# Mutating a minibinder against a bacterial helix-hairpin-helix protein

The binder covers a patch of β-strands and loops on a bacterial helix-hairpin-helix domain-containing protein. Hydrophobic side chains fill the middle of this surface, and charged and polar groups line its rim. The binder is a helical miniprotein of 70 residues.

Target sequence, possibly one domain of the protein: MLYLYKKTGELLEVVSQHGEGIKMCQNSEEEVIYADEEDLVPQLDATNEKIRTEERLTAELKAEGADPAKPTARESFPIDTRININTASARQIADHLPGVGLKTARDIKDLQTSCSGERFQNLEQLKAIKRVDWETIFEENLVRVN

Starting binder: SSPAARRAAYIATLSREERIARIYELYYELRDRVRRPGELERFTRKLMDSGDYASGLDFLMELRERLDAS

Predicted structure:
């Protein structure tokens, strides 16, 4: 079954479902689109117009009835914005840490491979790279190991 | 077996804390690979806030699989 994605007007096929009404979808170009169930409106195959027309109207009425009570949920809890130094790419590190360019970020990833288990176990190990102002980075709570 | 079954089996071997750690790992890996990273952040937050870490990890693992396949 195809769905109209309200945010873009694309027709999507739902390929799997997850918690919190989240759908994994694909568009006509087979690009992956993750969407809220509430933003998807069922559409009918055009090859059987009589049956599809009746089913589409019914589905639209049900979807419309499910939507009107939603409050404006403005305040949401942020994801932890600290960068995980063990999982971040060199580009992510360079983009998020002040004074850390791509070359230094690659040096950080290289240092990581020399640590036990190929993981930084604590933030003090980062201080082996001397040209970074780690005290500022730690004080601003920009990085984590877990 | 199917990819969904393999993911479910893998996730079942993980503790709650391990599932959370893997979610953060995958989120930061995937945000550079997706077309809508702000939406990825929002969906990841929804799943984390719900406490359904198995579904959250399954979502991110499937997303990675599909990006790797394309």
């Amino acid at each position: 079954m195809l769905y109209l994605y309200k945010k873009t007007g694309e027709l999507l096929e739902v390929v799997s479902q997850h918690g919190e009404g989240i759908k994994m979808c694909q568009n006509s170009e087979e690009e992956v689109i993750y969407a809220d169930e509430e933003d998807l409106v069922p559409q009918l195959d055009a090859t059987n117009e009589k049956i599809r027309t009746e089913e589409r109207l019914t589905a639209e009425l049900k979807a419309e009835g499910a939507d009107p009570a939603k409050p404006t949920a403005r305040e949401s809890f942020p994801i932890d914005t600290r960068i995980n130094i063990n999982t971040a790419s060199a580009r992510q590190i360079a983009d998020h840490l002040p004074g850390v360019g791509l070359k230094t970020a690659r040096d950080i990833k290289d240092l990581q491979t020399s640590c036990s288990g190929e993981r930084f176990q604590n933030l003090e190990q980062l201080k082996a790279i001397k040209r970074v102002d780690w005290e500022t980075i730690f004080e601003e709570n920009l990085v984590r190991v877990n | 077996s199917s990819p969904a079954a393999r993911r479910a089996a893998y996730i079942a071997t993980l503790s709650r804390e391990e599932r959370i750690a893997r979610i953060y790992e995958l989120y930061y890996e995937l945000r550079d690979r997706v077309r809508r990273p702000g939406e990825l952040e929002r969906f990841t937050r929804k799943l984390m806030d719900s406490g359904d870490y198995a579904s959250g990890l399954d979502f991110l693992m499937e997303l990675r699989e599909r990006l790797d396949a394309s």

All structures and outcomes here are computed, and none has been measured. Each trial makes one mutation in the current lead, meaning the best design so far, which at first is the starting binder.

## Trial 1: S50A

The binder's S50, in helix 3, rests against the target's E20. Alanine removes its hydroxyl. The binder carrying S50A is predicted to underperform the current lead. No reliable pose emerges, and the single original contact does little to explain the loss.

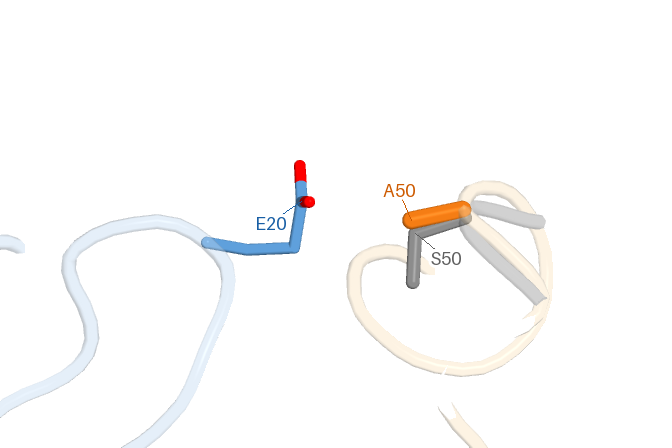
S50A beside the target's E20, with the old side chain in gray, the new one in orange and target residues in blue. Each close-up shows one of several predicted models, with close polar atoms joined by dashes; the discussion ignores those that don't recur across predictions.

## Trial 2: D52S

The binder's D52 lies in the loop between helices 3 and 4 and has no steady contact with the target. With D52S, predicted binding falls sharply, and the binder cannot be placed with confidence. The contacts offer no explanation, though aspartates often stabilize turns and this one may help align the two helices.

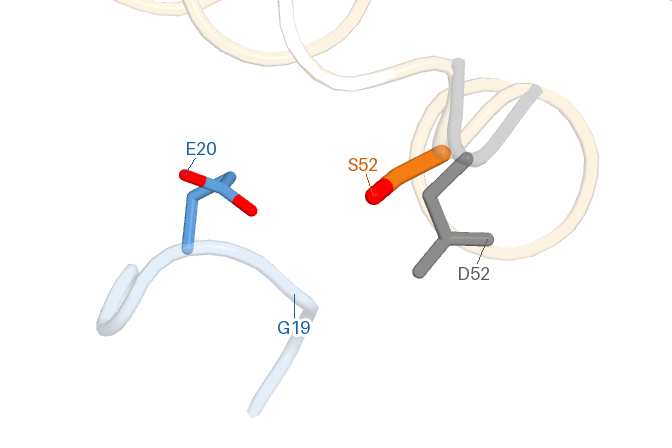
D52S with the target's G19 and E20.

## Trial 3: R42Y

R42, in the binder's helix 3, forms a salt bridge with the target's D36 while sitting near the like-charged K7. Under R42Y, the interface is expected to become much weaker. The pose is uncertain, but losing the salt bridge and adding a stiff ring probably outweighs any relief from repulsion.

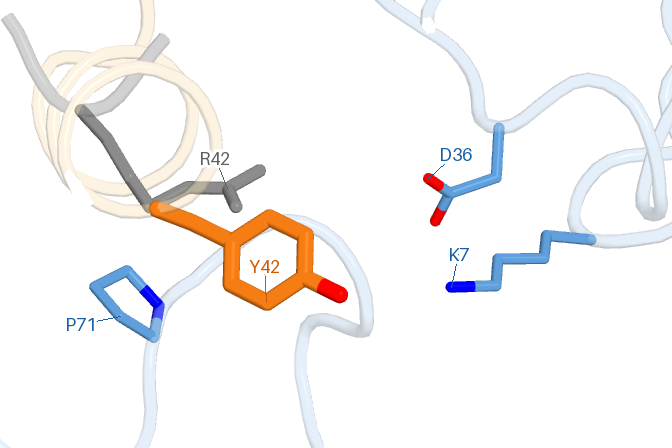
R42Y with the target's K7, D36 and P71.

## Trial 4: F59A

From helix 4, the binder's F59 nestles against the target's H18, I22, M24 and Y34. The F59A variant is predicted to bind far less well than the current lead. It has no dependable pose. A methyl group in place of the ring would likely leave a hollow in the middle of the interface.

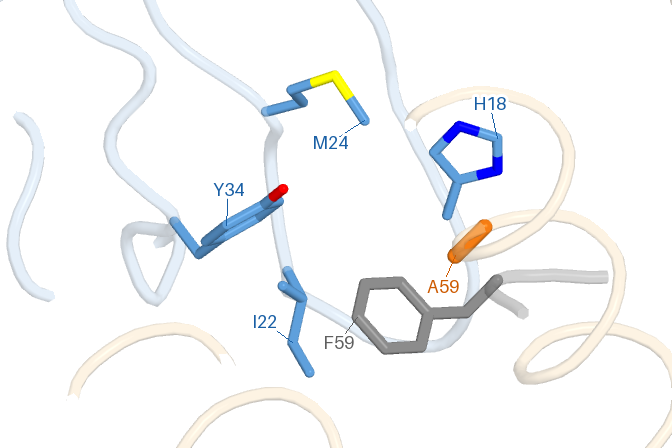
F59A with the target's H18, I22, M24 and Y34.

## Trial 5: L47H

The binder's L47, in helix 3, lies against the target's G19, E20 and I22. L47H sends predicted binding down, and the placement becomes unclear. Histidine's flat, polar ring is probably a poorer match for this turn and the greasy isoleucine beside it.

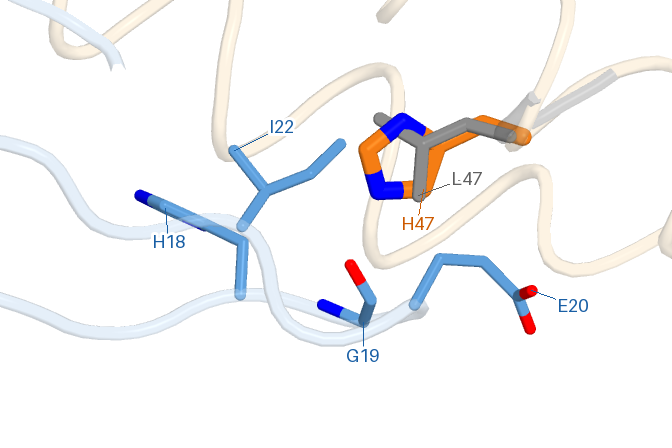
L47H with the target's H18, G19, E20 and I22.

## Trial 6: F43Y

F43, in the binder's helix 3, fits against the target's I22, Y34, A35 and D36. Tyrosine adds a hydroxyl to the tip of its ring. Under F43Y, the modelled interface weakens greatly, with no trustworthy pose. The site may lack room for the extra group, or a partner to repay the cost of burying it.

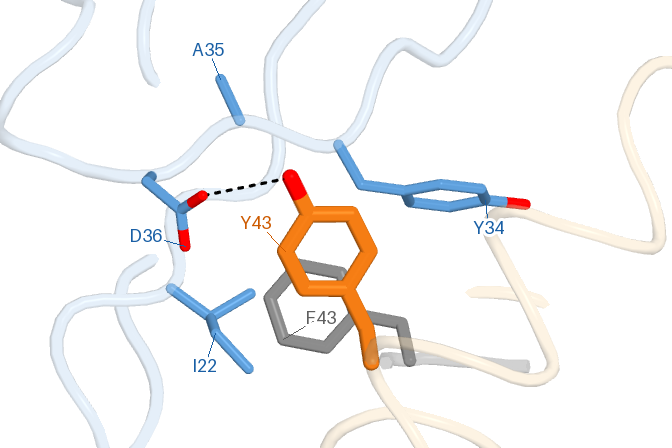
F43Y with the target's I22, Y34, A35 and D36.

## Trial 7: R35H

The binder's R35, in the loop before helix 3, makes a salt bridge with the target's E31. The binder carrying R35H is predicted to fall short of the current lead.

Histidine hydrogen-bonds to E31 instead, and the pose shifts. The binder's Y24 trades the target's I79 for P78, and its K46 gains contact with E20. However, its V34 leaves the target's Y34, and its R36 loses a hydrogen bond to Y5. A shorter, mostly neutral side chain seems to anchor this loop less well.

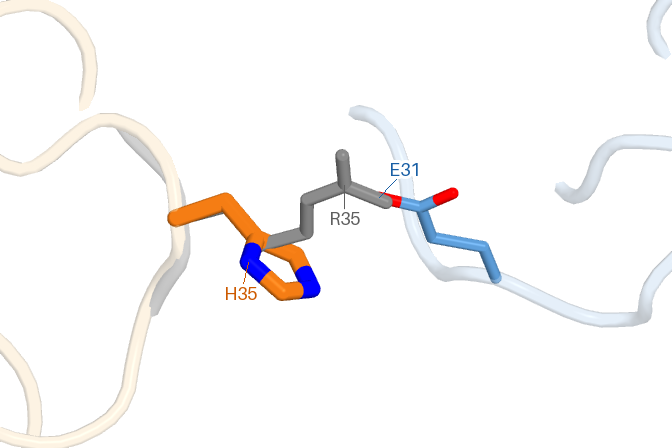
R35H with the target's E31.

## Trial 8: L63A

In helix 4, the binder's L63 covers the target's M24, V32 and Y34. With L63A, computed binding drops steeply, and no convincing pose remains. Alanine is probably too short to reach this hydrophobic cluster.

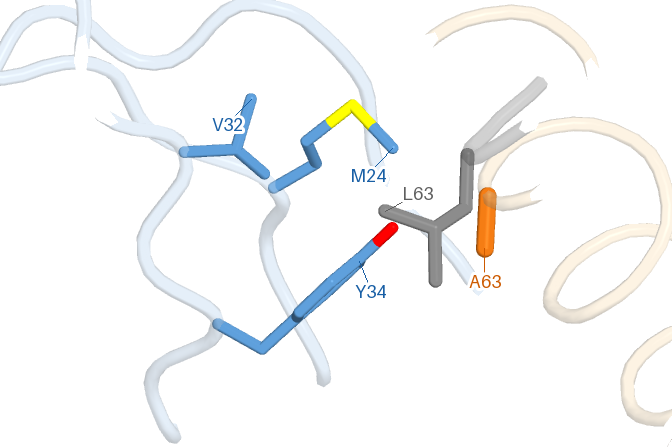
L63A with the target's M24, V32 and Y34.

## Trial 9: R36Q

The binder's loop residue R36 hydrogen-bonds to the target's Y5 and lies along Y34, with which it also makes backbone hydrogen bonds. Under R36Q, the interface is predicted to become much stronger, and this variant becomes the current lead.

Glutamine keeps the backbone bonds and touches both I33 and Y34, though the bond to Y5 is absent. As the pose shifts, the binder's R35, E39 and E41 gain contact with the target's I33, Y34 and F77, respectively, while its V34 leaves Y34. A shorter, uncharged side chain may let the loop settle more closely along the target's strand.

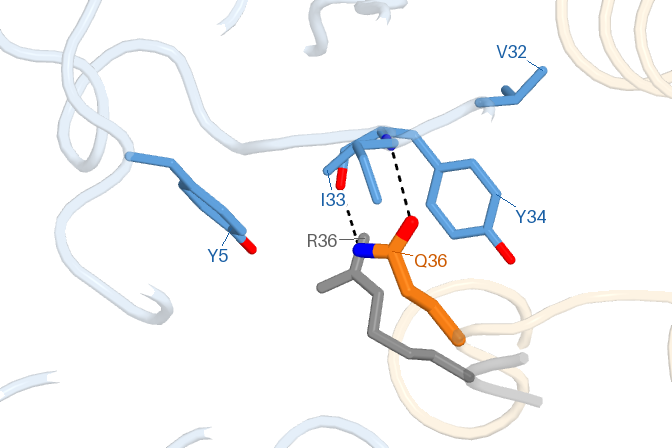
R36Q with the target's Y5, V32, I33 and Y34.

## Trial 10: K46A

K46, in the binder's helix 3, lies against the target's E20, hydrogen-bonds to its backbone and forms a salt bridge with D36. The K46A variant is predicted to trail the current lead by a wide margin. Its pose is unresolved, but alanine can make neither polar interaction, which likely accounts for the loss.

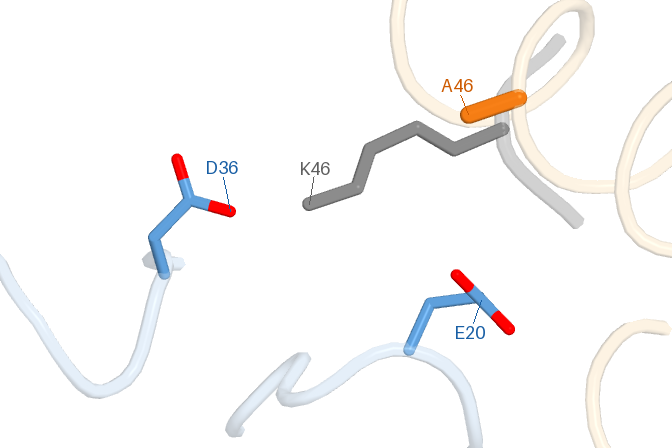
K46A with the target's E20 and D36.

## Trial 11: L40F

The binder's L40, early in helix 3, leans on the target's Y34. L40F takes predicted binding far down and leaves the placement in doubt. Although aromatic rings can pair well, phenylalanine may be too bulky for this space.

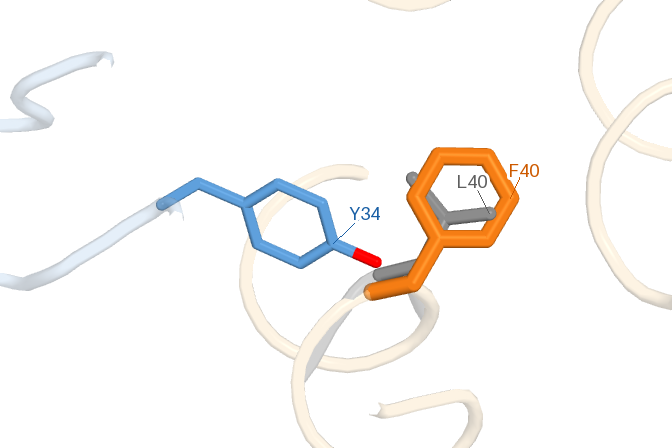
L40F with the target's Y34.

## Trial 12: F43H

The binder's F43, which sits against the target's I22, Y34, A35 and D36, now changes to histidine. Under F43H, the interface is expected to weaken substantially. No firm pose is found. Histidine is smaller than phenylalanine and tyrosine is larger, so their shared polarity is the likelier problem.

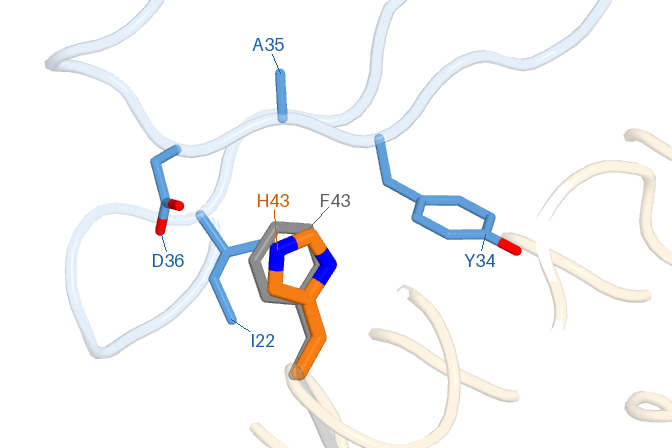
F43H with the target's I22, Y34, A35 and D36.

## Trial 13: E25Y

E25, in the binder's helix 2, makes no lasting contact with the target. The binder carrying E25Y is predicted to perform far below the current lead. It cannot be positioned reliably, and the contacts do not explain why.

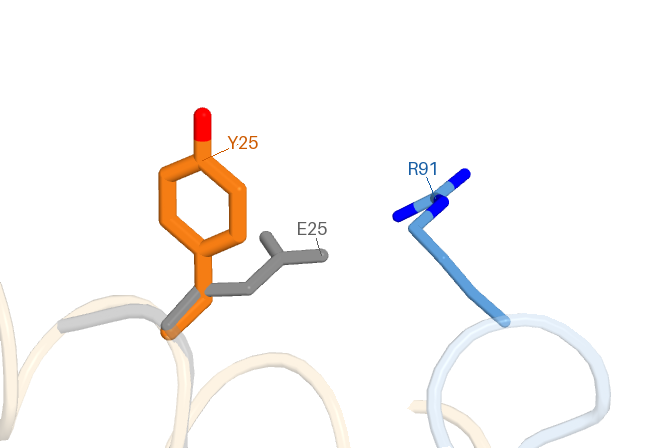
E25Y with the target's R91.

## Trial 14: S55H

The binder's S55, in helix 4, hydrogen-bonds to the backbone of the target's G19. With S55H, predicted binding goes down. Histidine only grazes H18 and G19, the hydrogen bond is gone, and the binder's E41 loses contact with the target's S76. A small hydroxyl group probably suits this close approach to the backbone better than a ring does.

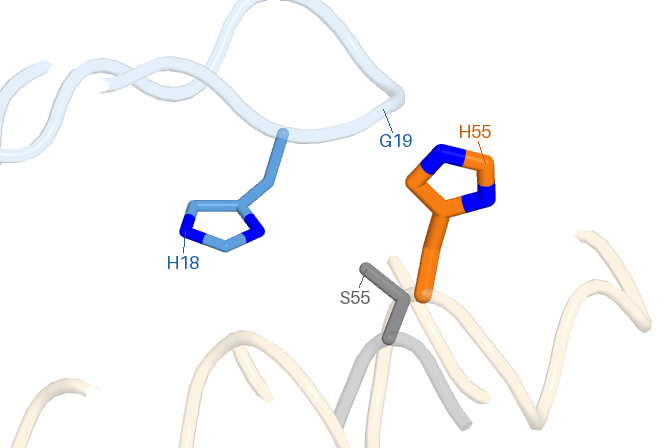
S55H with the target's H18 and G19.

## Trial 15: K46E

This mutation reverses the charge of the binder's K46, the partner of the target's E20 and D36. Under K46E, the computed interface becomes far weaker, without a credible pose. Glutamate would bring negative charge to an already acidic spot. Since alanine also fares poorly, the site appears to need lysine's positive, hydrogen-bonding tip.

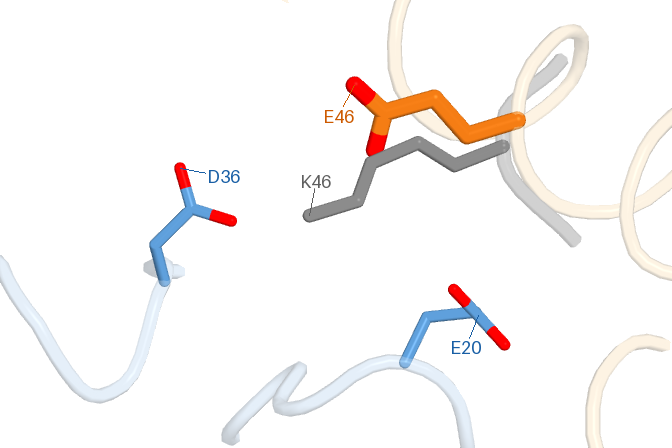
K46E with the target's E20 and D36.

## Trial 16: Y24E

In the current lead, Y24 of the binder's helix 2 rests on the target's F77. The Y24E variant is predicted to roughly match the current lead, which stays in place. Glutamate finds no steady partner, the pose shifts, and the binder's E41 leaves the target's S76. These outlying contacts seem to contribute little.

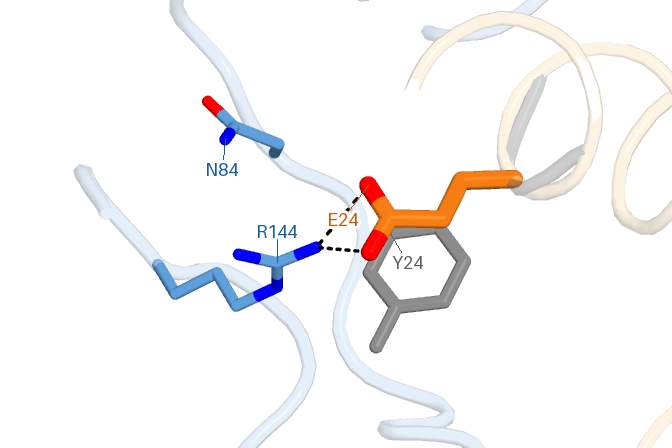
Y24E with the target's N84 and R144.

## Trial 17: F43L

Leucine now replaces the binder's F43 against the target's I22, Y34, A35 and D36. F43L brings predicted binding up, and the variant becomes the current lead.

Leucine keeps the same neighbours in a shifted pose. The binder's V34 regains the target's Y34, and its Q36 hydrogen-bonds to Y5, while its R35 and E41 lose I33 and S76. The binder's E39 now lies near the target's like-charged D39 instead of D36. Together with the tyrosine and histidine variants, this suggests a site that favors nonpolar side chains and needs no ring.

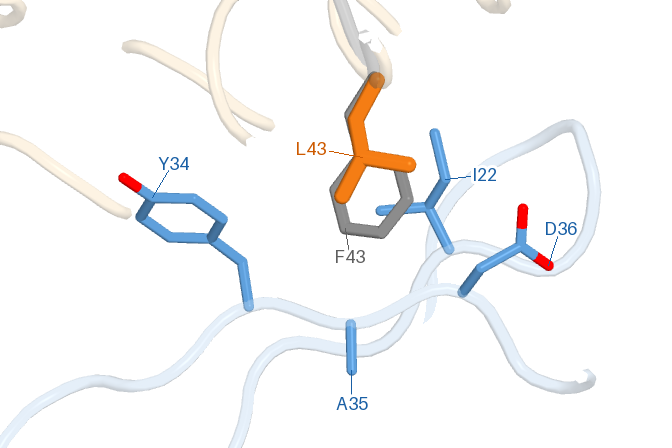
F43L with the target's I22, Y34, A35 and D36.

## Trial 18: V34L

The binder's V34, in the loop before helix 3, touches the target's Y34. Under V34L, the interface is predicted to become much weaker. Leucine still touches Y34, and the binder's L67 gains contact with the target's V32 as the pose shifts. These contacts do not explain the drop, though the longer side chain may nudge the loop out of position.

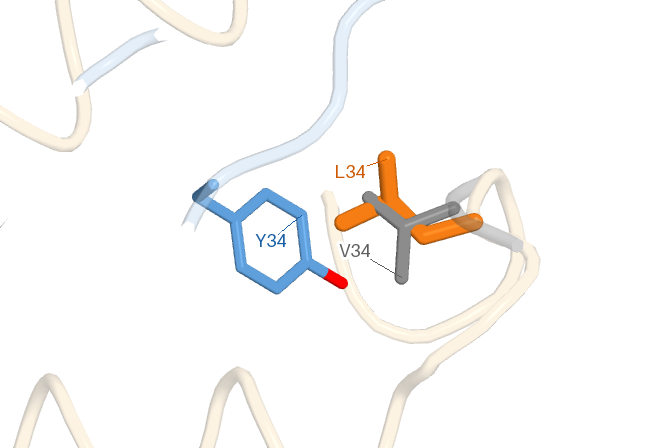
V34L with the target's Y34.

## Trial 19: S50A

The binder's S50, still against the target's E20, again changes to alanine, this time alongside R36Q and F43L. The variant is predicted to bind about as well as the current lead and is not carried forward.

Alanine keeps the E20 contact, and the binder's R35 and L67 pick up the target's I33 and V32. The same mutation was unfavorable in the starting binder, so the improved interface may simply depend less on this hydroxyl.

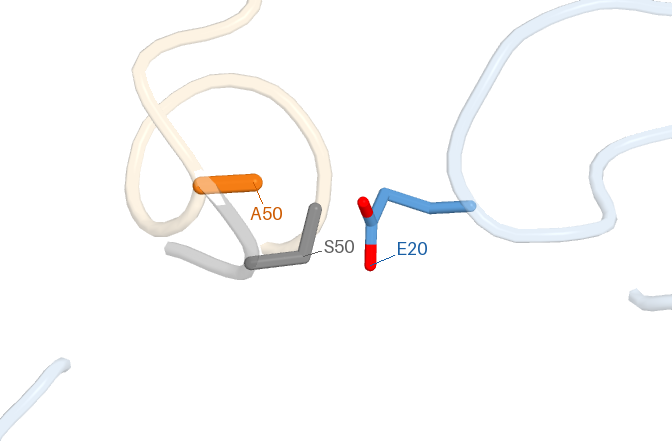
S50A with the target's E20.

## The resulting design

The best design carries R36Q and F43L. It is predicted to bind far better than the starting binder, and its interface is modelled with confidence.

Final binder: SSPAARRAAYIATLSREERIARIYELYYELRDRVRQPGELERLTRKLMDSGDYASGLDFLMELRERLDAS

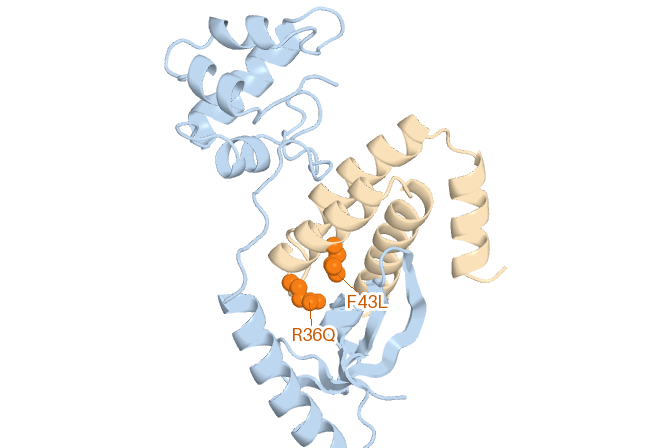
The final complex, with the target in pale blue, the binder in pale orange and the side chains that differ from the start as orange spheres.

## What this target wants from a binder

The predictions favor close nonpolar packing over the target's I22, M24, V32 and Y34. On the binder, this means phenylalanine at 59 and leucines at 40, 43, 47 and 63. They disfavor trimming 59 or 63 to alanine, placing polar rings at 43 or 47, and adding bulk at 34 or 40.

Around that center, they favor positive binder residues facing the target's acids: R35 toward E31, and R42 and K46 toward D36. Glutamine is preferred to arginine at binder position 36, along the target's strand, and serine to histidine at 55, beside the target's G19.

Binder position 24 tolerates glutamate, and 50 tolerates alanine only in the improved design. Lack of contact does not make a position free to change, since the predictions also favor keeping the binder's E25 and D52.